User: An arginine on a helix of an excisionase from Paraburkholderia saeva reaches toward both chains of an antibody Fv. What do substitutions in the antibody do to this interface?

The target: MSLNFRPVVWVTVEKAAELTGRSMDSFNHLVRDGRLVEGKHWKWSPDNRRHINLEAYDEWVETSSSKGSTRGRRPSMSAPTANE

The starting Fv: VH: EVQLQESGPSLVKPSQTLSLTCSVTGDSITYNYWSWIRKFPGNKLEYMGYIHVSGGASYHPSLKSRISITRDTSKNQYYLQLNSVTTEDTATYYCASDLNPVWGAGTTVTVSS VL: DIVLTQSPATLSVTPGDSVSLSCRASQSIINNLHWYQQKSHESPRLLIKYISTLASGIPSRFSGSGSGTDFTLSINSVETEDFGMYFCQQLSADSSTFGGGTKLEIK

In silico complex, binder last:
Amino acid sequence: MSLNFRPVVWVTVEKAAELTGRSMDSFNHLVRDGRLVEGKHWKWSPDNRRHINLEAYDEWVETSSSKGSTRGRRPSMSAPTANE
Amino acid sequence: EVQLQESGPSLVKPSQTLSLTCSVTGDSITYNYWSWIRKFPGNKLEYMGYIHVSGGASYHPSLKSRISITRDTSKNQYYLQLNSVTTEDTATYYCASDLNPVWGAGTTVTVSS
Amino acid sequence: DIVLTQSPATLSVTPGDSVSLSCRASQSIINNLHWYQQKSHESPRLLIKYISTLASGIPSRFSGSGSGTDFTLSINSVETEDFGMYFCQQLSADSSTFGGGTKLEIK
Repeated sequence: MSLNFRPVVWVTVEKAAELTGRSMDSFNHLVRDGRLVEGKHWKWSPDNRRHINLEAYDEWVETSSSKGSTRGRRPSMSAPTANE
Repeated sequence: EVQLQESGPSLVKPSQTLSLTCSVTGDSITYNYWSWIRKFPGNKLEYMGYIHVSGGASYHPSLKSRISITRDTSKNQYYLQLNSVTTEDTATYYCASDLNPVWGAGTTVTVSS
Repeated sequence: DIVLTQSPATLSVTPGDSVSLSCRASQSIINNLHWYQQKSHESPRLLIKYISTLASGIPSRFSGSGSGTDFTLSINSVETEDFGMYFCQQLSADSSTFGGGTKLEIK
């Protein structure tokens, strides 16, 4: 079956997680860490929902990451405690 | 318009548990990270921890043994519990979302006998 | 944890002066360095996110720059409402820290 759809540019972070297999928390961690750029890869919708630009995200995934010259991961805040 | 408001006691005795509530209106707490931050006398800020979209929490290592951050999505509230307080926990406590211009007004908690 | 060192601790200026506030990190930061203002008796307010992006509603006299471990908040032509405390923040999935602050006060 062939479907004709306009490409979807911006999806909610929930839909992005469904489509990419990356969790919502994983997307939000990328945002918090500054790995995704506001306005390019993600934005707030007018109703305050984080949206992901799937095309920009796919481009980001395809980027050949140069190894950073800086090493070491600082000790983090404690692991999340699930309670919902 | 998103609004955050802290509530809880203004005075807590040493060795007791500090419990604070952040009430959020204008947005659902299930779609962002929500944090507790405190300001000590002398204007130093400490990021205490945050609650994830999944409902788990992450904590500042120095507080890990005595802090709990939880939420109730049906009330659109999240909570801070800090056990075994000392006078060094005297501070103004804020709730906030990350990278959002809206913070709560803050609540001052004094720990003294 | 990343330690953020802000300097100077206090900066006394006359309205109309242009100033720069420094934030130095103990480790390199990709771009998750943010700036807040806190005036007396108010909550902190986000000024700059991701080093150089002006937050919504913030006047264009504020700007941010830097990379690696050295970051700067600049205020072009300080206005009377700009006096108060300024904090830098590193925010990551693993941690978040604030600098010790710079007090901007009237000369």

Expert: That arginine is target R32, which initially meets heavy Y33, Y47, Y50 and D98 and light L91 and S92, numbering sequentially along each chain. All structures and binding effects here are computed, not measured, and may be mistaken. Each variant is compared with the parent sequence, the best design up to that point.

User: What does light L91F, in CDR-L3, do?

Expert: It is far less likely to bind, by the model. Leucine rests against target R32, whereas phenylalanine yields no reliable pose. The rigid ring may be too bulky for that space.

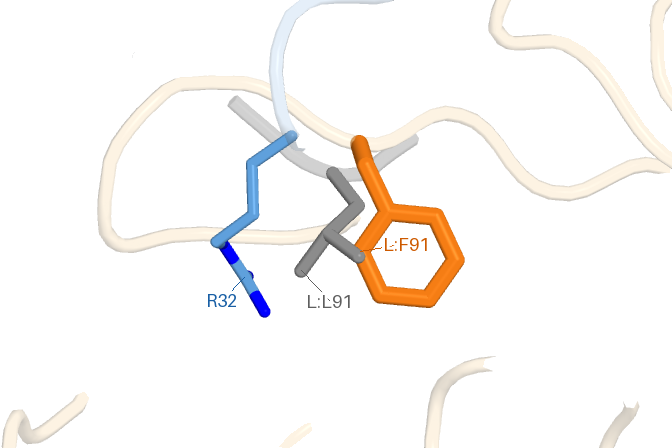
Light L91F beside target R32, with the old side chain gray, the new one orange and the target blue. In every panel, a dashed line is a polar contact in that particular model; the text counts only contacts that most of the models share.

User: And heavy S58Y, in CDR-H2?

Expert: The score rates it inferior. Serine only grazes target M77, S78 and P80. With tyrosine the model cannot place the complex confidently, so crowding is only a guess.

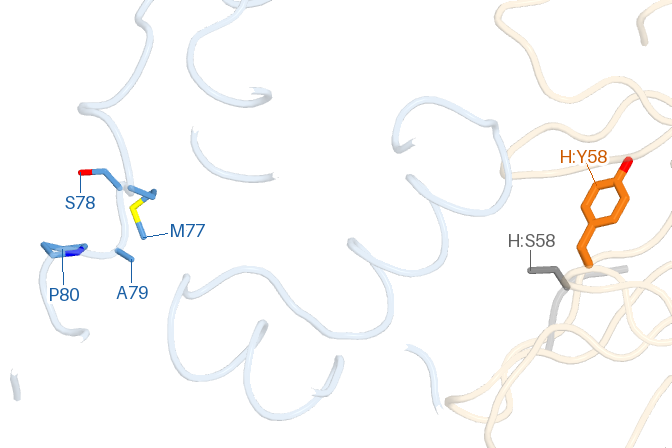
Heavy S58Y with target M77, S78, A79 and P80.

User: How about heavy L99M together with light N31R?

Expert: This variant is superior by the score and becomes the parent sequence. In CDR-H3, leucine has no stable contact, while flexible methionine reaches target W44 and N48. In CDR-L1, arginine keeps asparagine's packing and backbone hydrogen bond at target G34. The new packing may help, but the pose also shifts, light S92 loses its hydrogen bond to target R32, and neither substitution is tested alone.

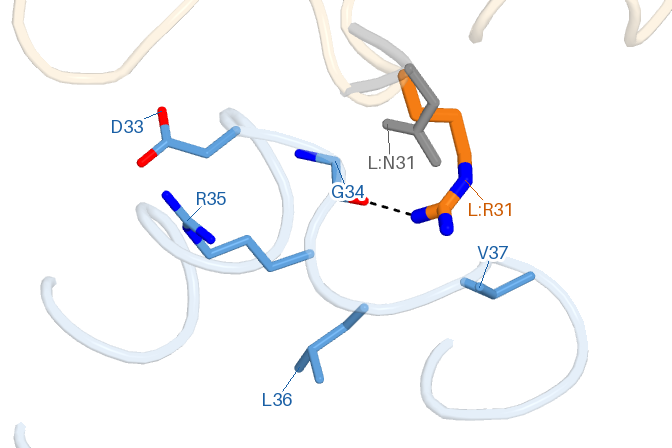
Light N31R with target D33 through V37.

User: What happens with heavy Y31L, in CDR-H1?

Expert: The model makes binding less likely. Both side chains lie against target R49, but a flat aromatic ring probably suits arginine's guanidinium group better. Heavy M99 also exchanges target N48 for R32, and new contacts from heavy Y50 and N100 do not compensate.

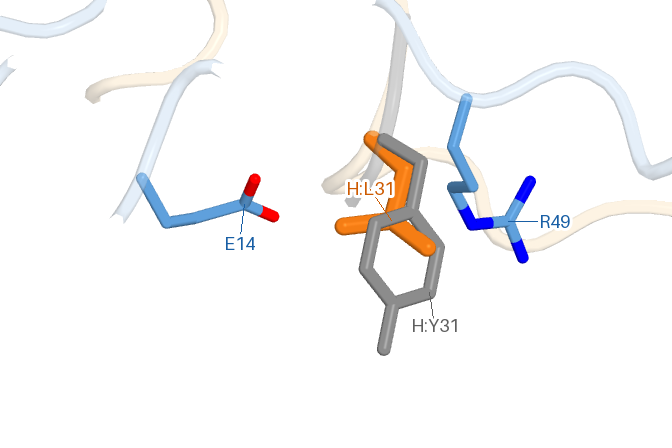
Heavy Y31L with target E14 and R49.

User: What about heavy Y33D with light S92T?

Expert: The pair is more likely to bind, by the model, and both substitutions carry forward. In CDR-H1, tyrosine's hydrogen bonds to target D25 and H29 and its packing on N28, H29 and R32 give way to an aspartate near the like-charged D25, which hardly explains a gain. In CDR-L3, however, threonine's backbone bonds to target R32, which serine only brushes, and light N32 gains a bond to that arginine's backbone. The light chain may sit better, despite bonds lost by heavy V53 and light Y50, but the credit cannot be divided.

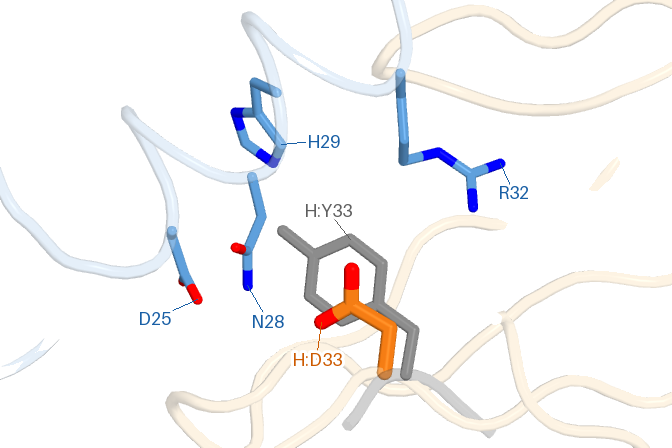
Heavy Y33D with target D25, N28, H29 and R32.

User: And heavy M99Y, with light T92S restoring the serine?

Expert: By the score, that is greatly inferior. Tyrosine touches target V31, R32, W44 and R50, where methionine touches W44 and N48. Serine keeps threonine's backbone bond to target R32. Heavy D33 gains a salt bridge to R32, but heavy S54 loses its backbone bond to target D25. The ring may push the interface out of register, though either substitution could be responsible.

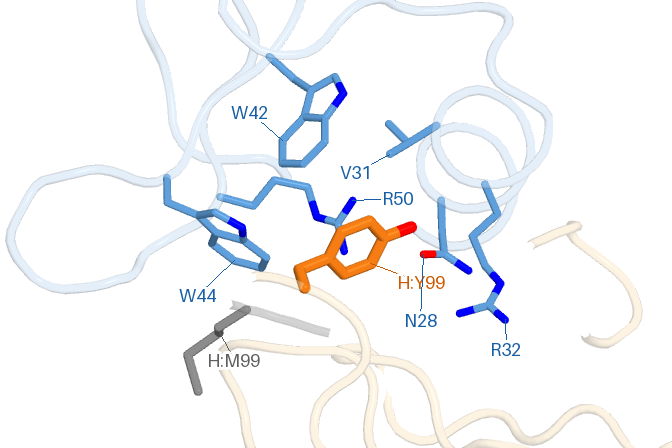
Heavy M99Y with target V31, R32, W44 and R50, the old binder overlaid on the new pose.

User: How does heavy H52Y fare alongside light S95T?

Expert: Predicted binding is about unchanged, and the parent sequence stays. In CDR-H2, tyrosine keeps histidine's contact with target D25 and adds H29. In CDR-L3, threonine loses serine's backbone bond to target R32, while heavy Y50 gains a bond to that arginine. Gains and losses may cancel.

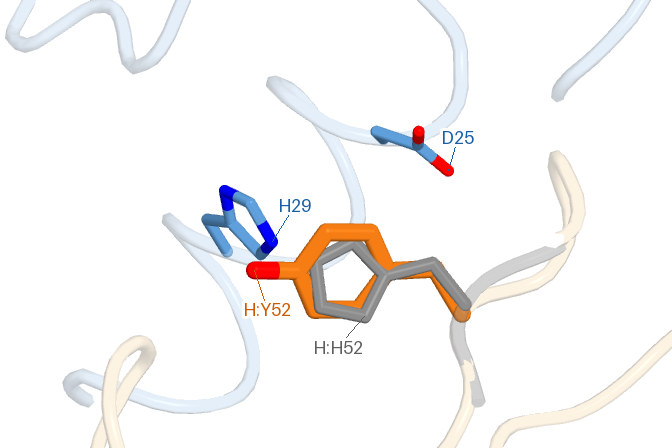
Heavy H52Y with target D25 and H29.

User: What of heavy Y50Q plus light N32R?

Expert: Binding becomes much less likely in the model. Tyrosine in CDR-H2 lies against target R32, while asparagine in CDR-L1 bonds to its backbone and touches target D33 and G34. The variant has no dependable pose, perhaps because it disturbs the arginine's partners on both chains.

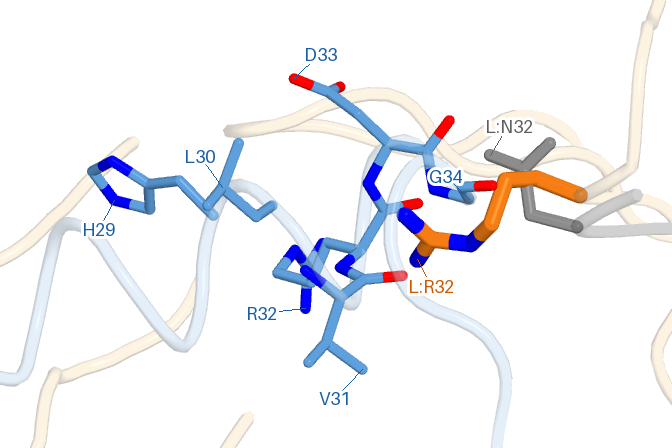
Light N32R with target H29 through G34, the variant overlaid on the earlier design's pose.

User: Does light S96Q, in CDR-L3, change anything?

Expert: It comes out inferior by the score. Neither side chain does more than skim target R32, but light N32 and S95 lose their hydrogen bonds to it, even as heavy D33 gains a salt bridge there. The longer glutamine may unsettle its neighbours.

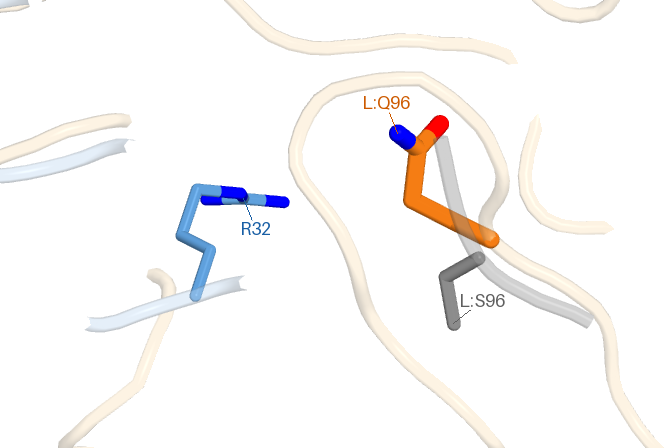
Light S96Q beside target R32.

User: And heavy D98N combined with light N32S?

Expert: The model finds this far less likely to bind and gives no trustworthy pose. Aspartate in CDR-H3 has only a glancing contact with target W44, but its charge may matter in this arginine-rich site. Serine may be too short to reproduce asparagine's bond to the target R32 backbone. The two effects cannot be separated.

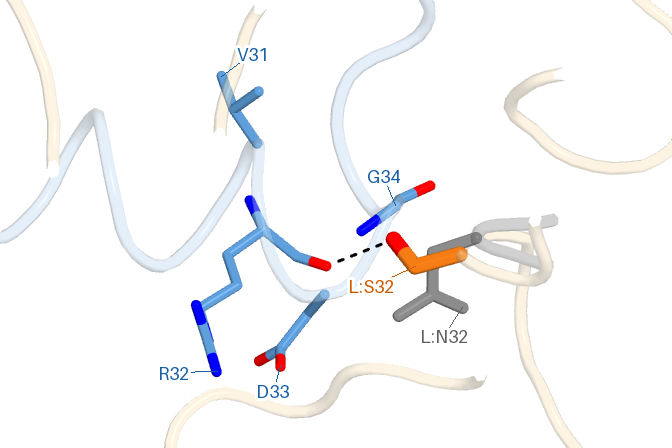
Light N32S with target V31, R32, D33 and G34.

User: What does heavy V53D do in CDR-H2?

Expert: Its score is far inferior. Valine's nonpolar contact with target M24 is replaced by a hydrogen bond to N28. Heavy S54 loses its backbone bond to target D25, although heavy D33 pairs with target R32. An acid probably fits poorly between a methionine and another acid.

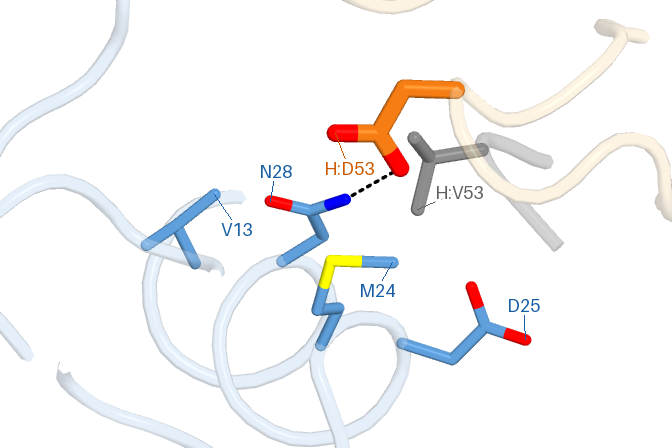
Heavy V53D with target V13, M24, D25 and N28.

User: How about heavy Y50K?

Expert: Lysine leaves the design less likely to bind, by the model. Like tyrosine, it packs against target R32, but it brings a positive charge that presumably repels the arginine. Heavy M99 also moves off target W44 and N48, and heavy S54 loses its backbone bond to target D25.

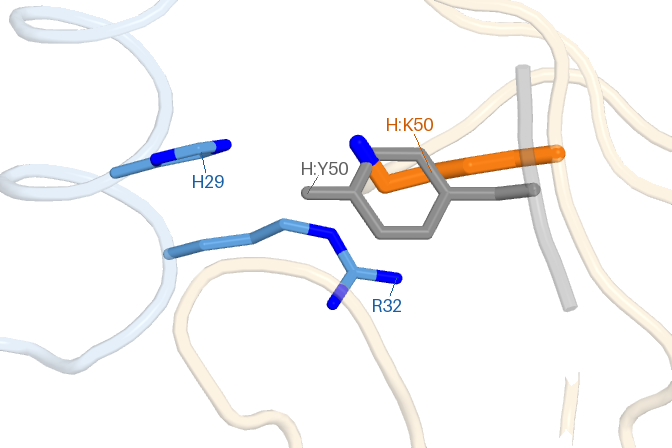
Heavy Y50K with target H29 and R32.

User: And light R31F?

Expert: The variant is inferior by the score. Arginine bonds to the backbone of target G34 and touches G34 and V37, whereas phenylalanine touches V37, G72 and R74. Both the original asparagine and arginine can donate that hydrogen bond, so its loss is a plausible cause.

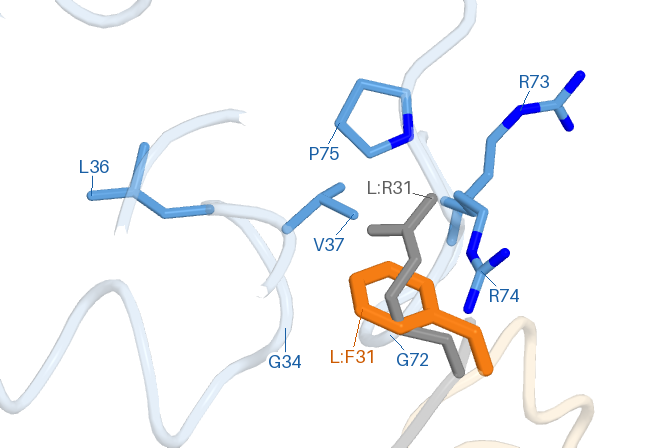
Light R31F with target G34, V37, G72 and R74, the old binder overlaid on the new pose.

User: What happens with heavy N32H, in CDR-H1?

Expert: By the model, it is more likely to bind, and it becomes the parent sequence. Histidine retains asparagine's contact with target W44, adds packing on N48 and hydrogen-bonds to the N48 backbone. A polar ring seems well suited to a spot offering both an aromatic surface and a backbone partner.

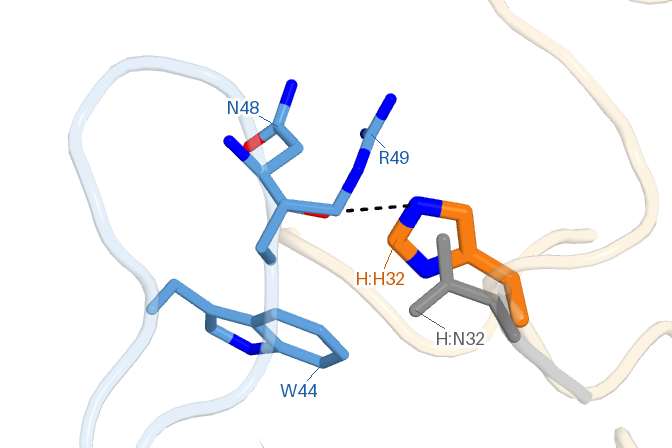
Heavy N32H with target W44, N48 and R49.

User: What about heavy Y31H with light S95A?

Expert: The score marks this pair as inferior. Histidine keeps tyrosine's packing on target R49 and adds a hydrogen bond, while alanine preserves serine's backbone bond to target R32. The contacts do not explain the decline.

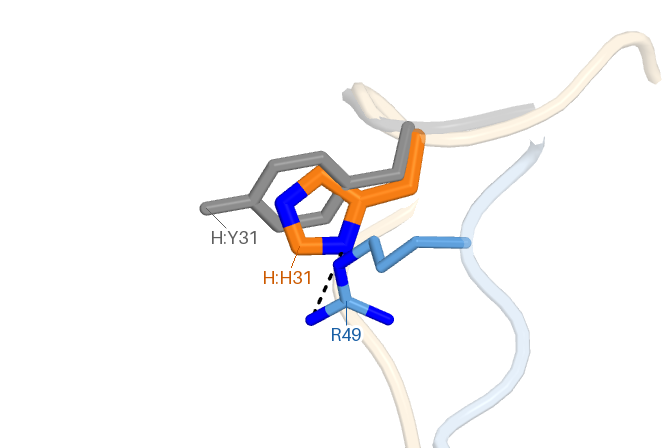
Heavy Y31H beside target R49, the old binder overlaid on the new pose.

User: And heavy S54G, in CDR-H2?

Expert: It is about equally likely to bind, by the model, so serine stays. Glycine loses the side-chain hydrogen bond to target D25 but keeps the backbone one, and heavy V53 adds a backbone bond and packing there. The main chain appears able to hold this aspartate.

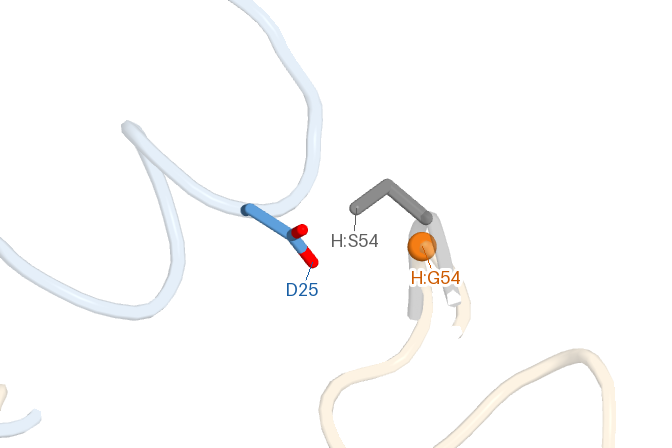
Heavy S54G beside target D25.

User: How does heavy Y50V do with light S95T?

Expert: The result is inferior by the score. Valine scarcely reaches target R32, where tyrosine packs, and threonine here keeps serine's backbone bond to it. Light Y50 also shifts from target E38 to W42. The missing ring is the likelier cause, though it is not isolated.

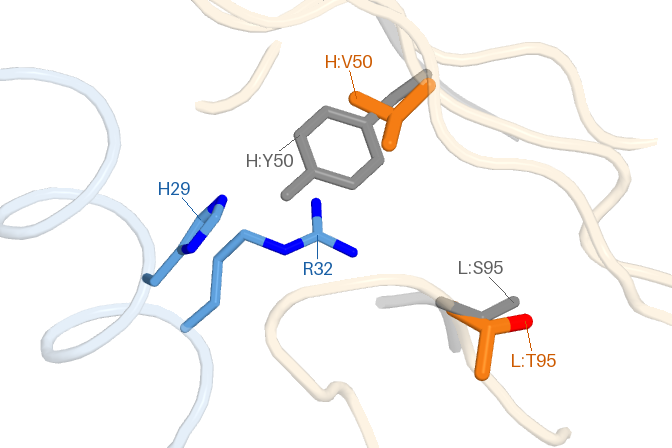
Heavy Y50V and light S95T with target H29 and R32.

User: What about light Y50K with light S96Y?

Expert: Modelled binding is far less likely. In CDR-L2, tyrosine rests on target E38, but lysine forms no salt bridge with it and only brushes target V31 and G34. Tyrosine at light 96 makes no lasting contact, where serine grazes target R32. Light T92 loses its bond to that arginine and light R31 its packing on target G34, suggesting that either substitution, or both, loosens the light chain's fit.

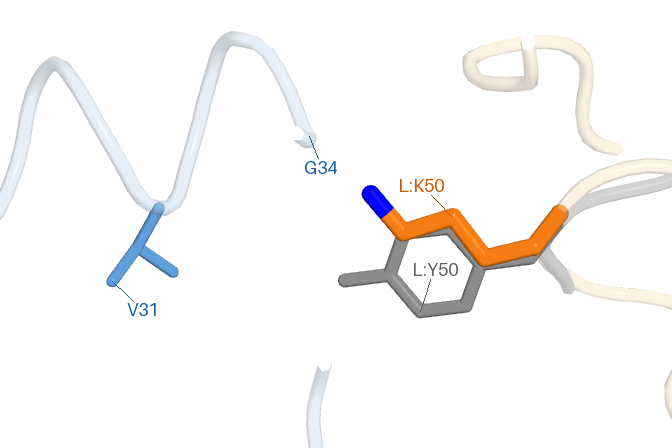
Light Y50K with target V31 and G34, the old binder overlaid on the new pose.

User: Which design is best overall?

Expert: The one carrying heavy N32H, Y33D and L99M with light N31R and S92T. It is far superior to the start by the score, and its predicted interface is confident.

Its sequence: VH: EVQLQESGPSLVKPSQTLSLTCSVTGDSITYHDWSWIRKFPGNKLEYMGYIHVSGGASYHPSLKSRISITRDTSKNQYYLQLNSVTTEDTATYYCASDMNPVWGAGTTVTVSS VL: DIVLTQSPATLSVTPGDSVSLSCRASQSIIRNLHWYQQKSHESPRLLIKYISTLASGIPSRFSGSGSGTDFTLSINSVETEDFGMYFCQQLTADSSTFGGGTKLEIK

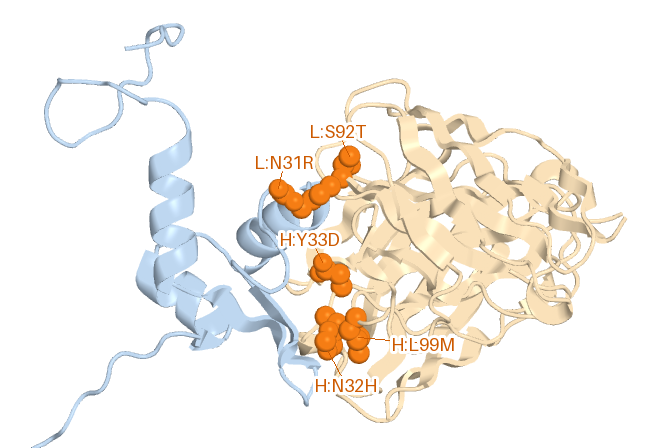
The final complex, target pale blue and binder pale orange, with side chains that differ from the start as orange spheres.

User: What does this target want from a binder?

Expert: The predictions favor enclosing target R32, with heavy Y50's ring and light L91's aliphatic side chain against it, and hydrogen bonds from heavy Y47, light N32 and the backbones of light T92 and S95. Nearby, target G34 suits a hydrogen-bond donor at light 31, and target E38 meets light K49 and Y50.

Around target W44 and N48, they favor histidine at heavy 32 and, less certainly, methionine at heavy 99. Target R49 takes tyrosine at heavy 31 and an acid at heavy 27, while target R50 pairs with heavy D98. Target M24 suits a nonpolar residue at heavy 53, and target D25 a backbone bond from heavy 54.

They disfavor extra bulk at light 91, light 96 and heavy 58, a positive charge at heavy 50 and an acid at heavy 53. An added contact is no guarantee, since the salt bridge from heavy D33 to target R32 appears in several variants predicted to bind less well.